# A minibinder interface on a Bacteroidales ASCH domain-containing protein

The starting design is a 65-residue, three-helix minibinder that lies against strands and loops of an ASCH domain-containing protein from Bacteroidales. Every structure and outcome here reflects a computed picture of the interface, not an experiment.

Target sequence: MEKLVTIIDQLPLASRPYTAQDGTQKVFNSRGFILSDGIDEFYAEMTGDMAVAAGEYDTGVWHKVQGYMRQRSFQDKNGVTRYENQIFITKLI

Starting design: SILDEQLATYSRADLDYLQANRDAFLAYKRERAKAMGLSEEVIQRIERFFDRFLENLEKYFEENQ

Co-folded model of the target and the binder:
């Protein structure tokens, strides 16, 4: 998907260690963004090397964001299945 | 510009609706942002960008009459 946005806020890099399937210690990097299409705000994330390499973007400039949506699910304390749509950034021009 | 591309996706009716319901829309945005744990600084930035976008829409439609 592609969308025209301005950046409201750029969150700090989050780094979470994990043990890979082969036993290797690795780090999962992510960086969140609060984006606006002018009318609505939404949350999107960069991950991996892109998140590490990302500089600070100008909040006064419009960008073109490319990415994909992934749904995840979980059960709440009452056993009800809840859904969350996550947006991941693959390119921010 | 990217801003011009975005403005072109809206109609006069969209602008009229947003202007007529501005306060309610901003109130919903503020409550949602607070529930997300966003700081007052970020909330104010959201509010300013929304109003600025409405101004840009208004000017866009004035220029196309």

On binder helix 1, I2, L3 and Q6 gather around target W62. Binder Y10, L18, F50 and F53 surround target loop residue I39, and K29 on helix 2 forms a salt bridge with target E41. Helix 3 brings V42, R45 and F49 to the target strand carrying I8 and D9. All changes are in the binder, and each variant is built on the running best and compared with it.

## The I8 strand and the surroundings of I39 and W62

R45->K comes out about level with the start in the prediction. The helix 3 arginine lies against target I8, hydrogen bonds to its backbone and forms a salt bridge with target D9, whereas lysine only grazes I8. Those contacts appear dispensable, at least while the side chain stays long and positive. The change is not kept.

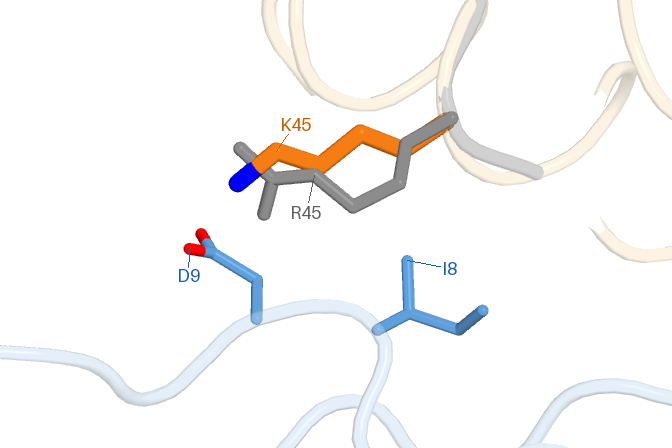
R45->K beside target I8 and D9, with the old side chain in gray, the new one in orange and target residues in blue. Throughout, dashed lines are the polar contacts of just the one model drawn; the text follows the consensus of the predictions, so the two can differ.

K29->Y + R45->W is predicted to bind far more weakly. The original residues each supply a salt bridge, to target E41 and D9 respectively, and a hydrogen bond to the target backbone. Neither aromatic replacement can be placed reliably. Lost charge or added bulk could be responsible, at either position.

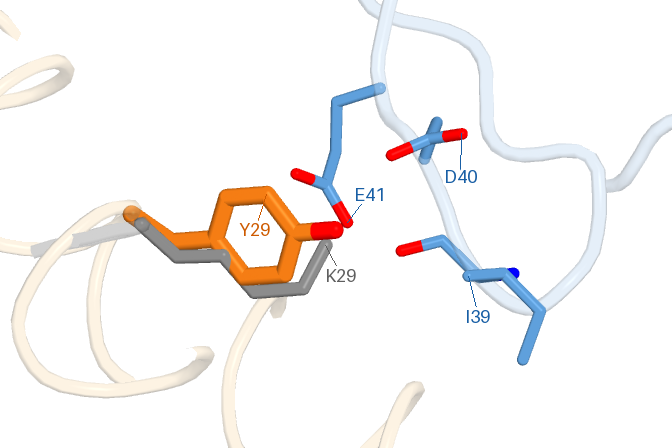
K29->Y, laid onto the earlier design's pose, with target I39, D40 and E41.

L3->W + L38->I comes out behind in the prediction. Binder L3 rests on target W62, and L38, in the loop before helix 3, rests on target I34. The variant's pose is uncertain, so the contacts cannot show whether the large indole or the differently branched isoleucine is at fault.

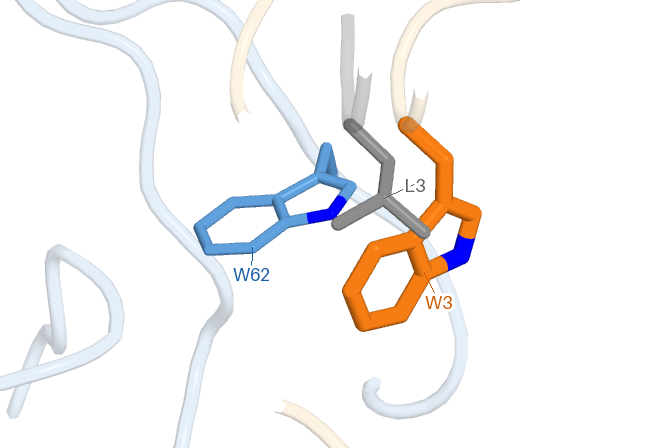
L3->W next to target W62.

L18->Y is predicted to bind more tightly and becomes the running best. This helix 2 position touches target I39 before and after, and the ring may offer that side chain a broader surface. Binder F49 also gains contacts with target T6, S36 and W62, which suggests that helix 3 settles differently.

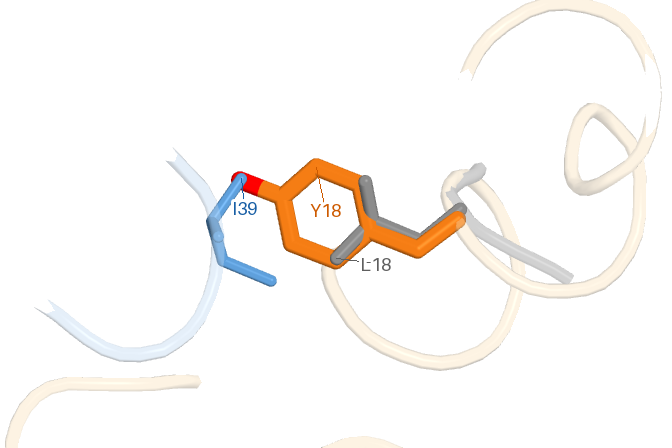
L18->Y next to target I39.

Q6->R falls behind the new running best in the prediction. On helix 1, arginine keeps glutamine's contacts with target L4, D37 and W62, including the hydrogen bond to the D37 backbone, and adds a salt bridge to D37. It also brings its positive charge near target K3, a repulsion that may outweigh the gain.

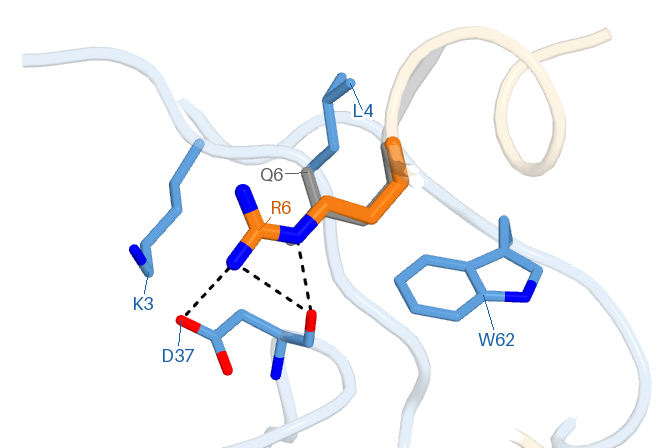
Q6->R among target K3, L4, D37 and W62.

With Y18->M + F49->K, predicted binding is much weaker. The variant gives up the ring on target I39 and the ring that spans target T6, I8, S36 and W62, and no dependable pose emerges. Burying a lysine in that largely nonpolar patch would plausibly be costly, though its effect is not separated from the methionine's.

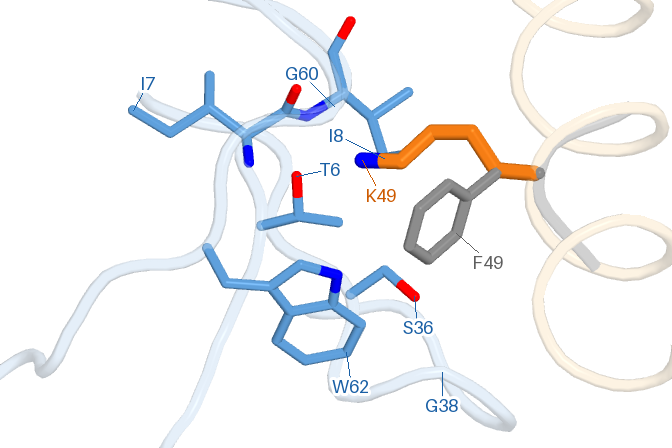
F49->K, laid onto the earlier design's pose, with target residues including T6, I8, S36 and W62.

L3->F + L38->M comes out far behind in the prediction. The leucines on target W62 and I34 give way to residues whose placement is unresolved. Both replacements are hydrophobic, so shape seems to matter at one or both sites.

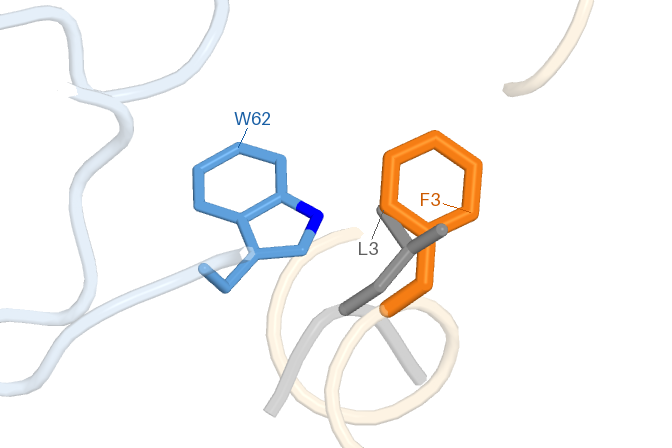
L3->F next to target W62.

V42->K is predicted to bind much more weakly. Like valine, the helix 3 lysine touches target D9, and it adds a salt bridge there. However, binder R45 loses its own bridge to D9, and binder F49 leaves target I8. New contacts elsewhere, including binder M36 on target I34, do not compensate. A second positive side chain may crowd this spot and disturb the seating of the helix.

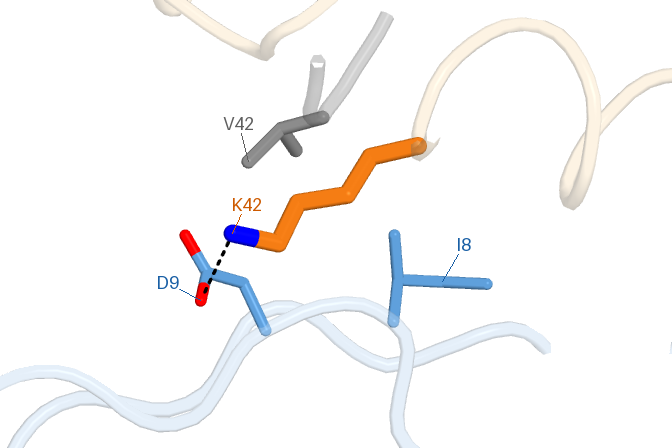
V42->K beside target I8 and D9.

## The D37 to E41 segment and the far end of helix 3

Q6->R + Y10->F comes out ahead in the prediction, and both changes join Y18 in the running best. R6 again adds a salt bridge to target D37, this time without approaching target K3. F10, in the loop after helix 1, lies on target I39 as tyrosine does. Since Q6->R alone falls behind, removing the tyrosine hydroxyl makes the difference, perhaps by letting the arginine sit more favorably. Y10->F is not tested by itself.

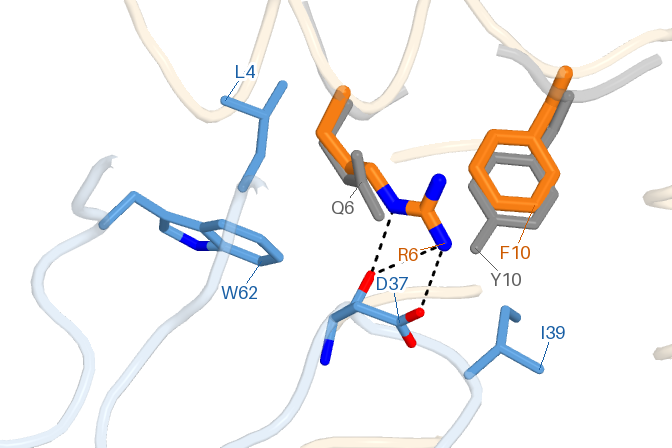
Q6->R + Y10->F with target L4, D37, I39 and W62.

F50->K weakens predicted binding. The helix 3 phenylalanine covers target I39, while lysine instead hydrogen bonds to the I39 backbone and pairs with target E41. Binder K29 loses those same interactions and turns to target D40. The variant thus seems to trade a nonpolar contact for polar ones the binder already has.

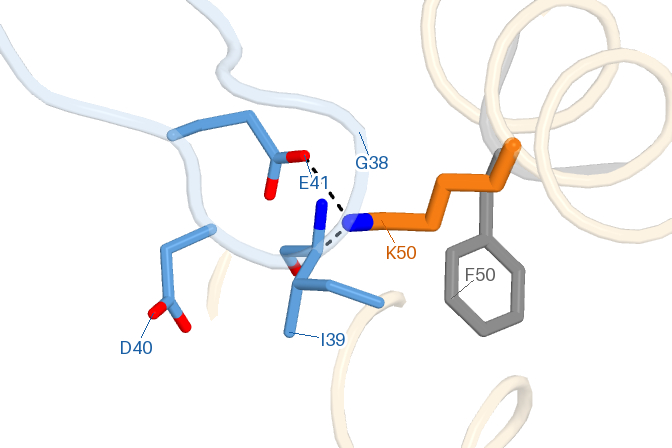
F50->K with target G38, I39, D40 and E41.

N56->Q leaves the prediction essentially unchanged and is not carried forward. Neither amide, late in helix 3, makes a lasting contact with the target, so the extra methylene apparently has nothing to act on in this design.

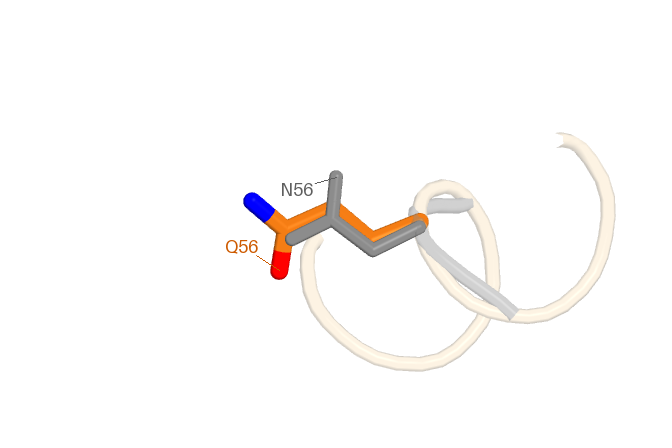
N56->Q, with no target residue near enough to be drawn.

## Helix 1 and the charged residues around the site

L3->V + R45->L lands far behind in the prediction. Valine still touches target W62, but leucine only brushes target I8 and loses the backbone hydrogen bond and the bridge to target D9. Binder R6 also ends up near target K3. Lysine at binder position 45 sheds similar contacts without penalty, so the missing charge or the smaller residue on helix 1 is a likelier cause.

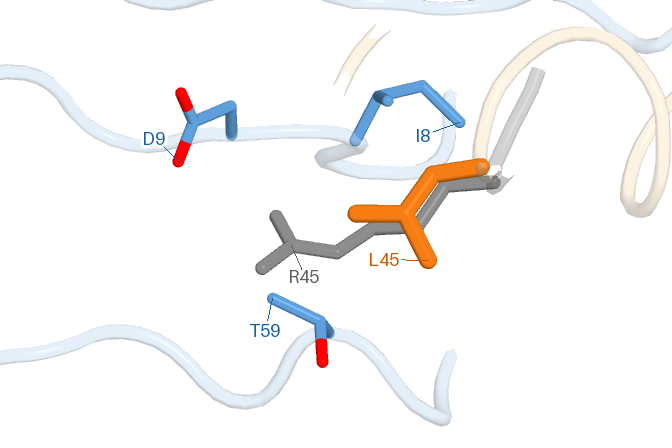
R45->L with target I8, D9 and T59.

E5->D + R45->V is predicted to bind far more weakly. In the running best, E5 on helix 1 lies against target L4 and forms a salt bridge with target K64. The shorter aspartate loses the bridge and hardly reaches L4. Valine keeps contact with target I8 but none of arginine's polar interactions. Two charge pairs disappear together, and their separate costs are unknown.

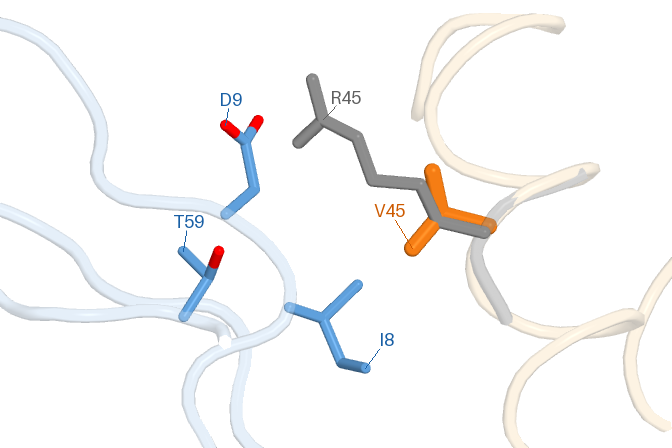
R45->V with target I8, D9 and T59.

The prediction puts R6->Y + I46->N far behind. Binder R6 pairs with target D37, and I46 on helix 3 leans on target E41, but neither replacement has a trustworthy position. Removing a charge and making a hydrophobic helix position polar could each contribute.

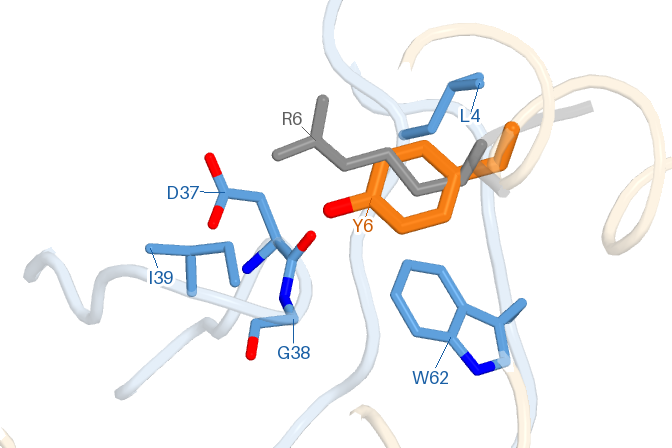
R6->Y, laid onto the earlier design's pose, with target L4, D37, G38, I39 and W62.

R6->Q + F49->R gives much weaker predicted binding, and the pose is uncertain. Restoring glutamine removes the charge that pairs with target D37, while arginine displaces the ring on target T6, I8, S36, G38 and W62. As with F49->K, a charge may suit this patch poorly, but again another change comes with it.

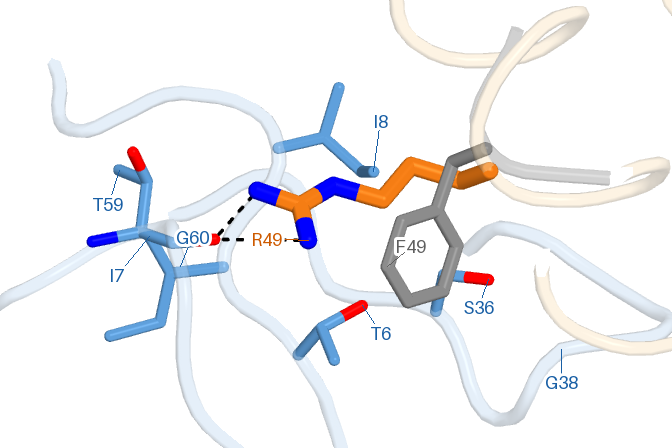
F49->R with target residues including T6, I8, S36 and G38.

K29->R + F50->Y comes out far behind in the prediction. Arginine keeps the hydrogen bond to the target I39 backbone and bridges both target D40 and E41, though it no longer lies against E41. Tyrosine still touches I39. The contacts do not readily explain so large a drop.

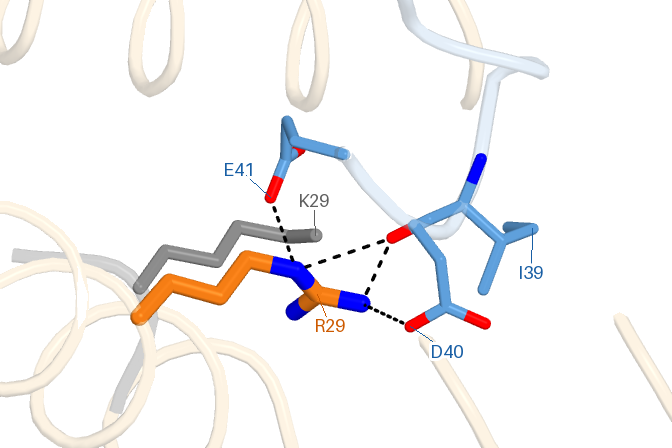
K29->R with target I39, D40 and E41.

For R6->T + R45->Y, binding is expected to be far weaker. Both arginines form salt bridges, with target D37 and D9 respectively, and their neutral replacements cannot be located with confidence. The result fits a preference for positive charge opposite these aspartates, without showing which site matters more.

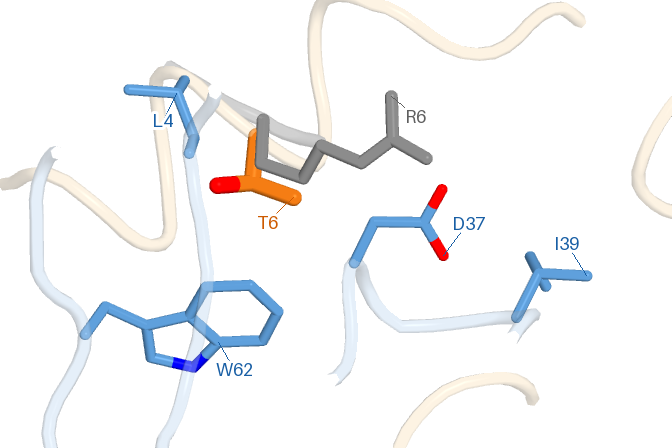
R6->T with target L4, D37, I39 and W62.

## Around W62 and D37

L7->M + N56->Q is predicted to bind more tightly and becomes the running best. Neither original residue holds a steady contact with the target. Now M7 on helix 1 lies against target W62, and Q56 hydrogen bonds to that same tryptophan. Binder K29 and R52 gain hydrogen bonds to the backbone of target G38 and T59 respectively, and binder I46 reaches target I8, while binder F50 leaves target I39. Because N56->Q alone is neutral, methionine appears to be the enabling change, possibly by bringing W62 within the glutamine's reach. Whether M7 would help without Q56 is untested.

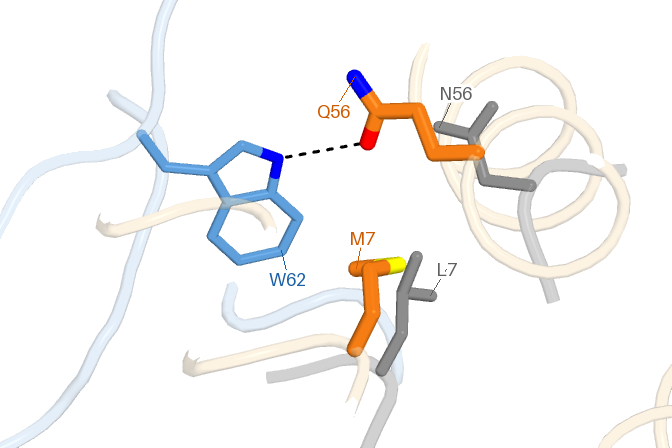
L7->M + N56->Q around target W62.

R6->L + K59->R drops far behind in the prediction. Leucine still touches target L4 and W62 but loses every interaction with target D37. Other helix 1 contacts go too: binder I2 with target H63, binder E5 with target L4, and binder M7 with target W62. Binder position 59, on helix 3, has no steady contact in either form, so R6->L is the likelier cause, although it is not isolated.

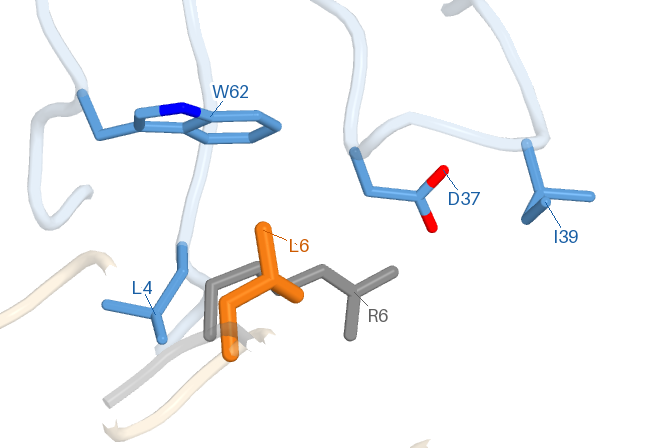
R6->L with target L4, D37, I39 and W62.

## The complete interface

The best design overall carries Q6->R + L7->M + Y10->F + L18->Y + N56->Q. It comes out far ahead of the start in the prediction, and its interface is modelled with confidence.

Final design: SILDERMATFSRADLDYYQANRDAFLAYKRERAKAMGLSEEVIQRIERFFDRFLEQLEKYFEENQ

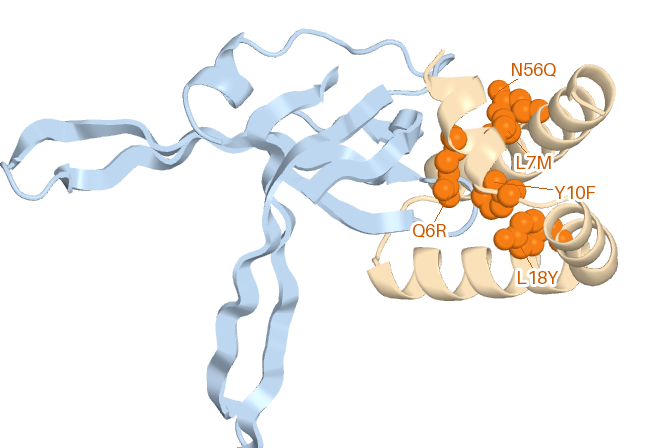
The final complex, with the target in pale blue, the binder in pale orange and side chains that differ from the start as orange spheres.

The predictions favor a binder that covers target I39 and W62 with nonpolar side chains. Aromatic rings at binder positions 10, 18 and 53 surround I39. Binder I2, L3, M7, F49 and F53 gather on W62, with Q56 adding a hydrogen bond when M7 is present, and F49 extends the cover to target T6, I8 and S36.

Around this center, they favor matched charges: binder R6 opposite target D37 when accompanied by F10, binder K29 opposite target E41, and arginine or lysine at binder position 45 near target D9. Binder E5 pairs with target K64, though its value, like that of K29, rests on combined changes.

The changes to avoid are lysines at binder positions 42 and 50, whose new salt bridges come at a neighbor's expense. Paired changes also argue, less directly, against a charge at binder position 49, neutral residues at 45, removing R6 once F10 is in place, and replacing the leucines at 3 and 38 together. An added salt bridge is no guarantee of tighter predicted binding, and every variant that comes out ahead includes a changed side chain lying against target I39 or W62.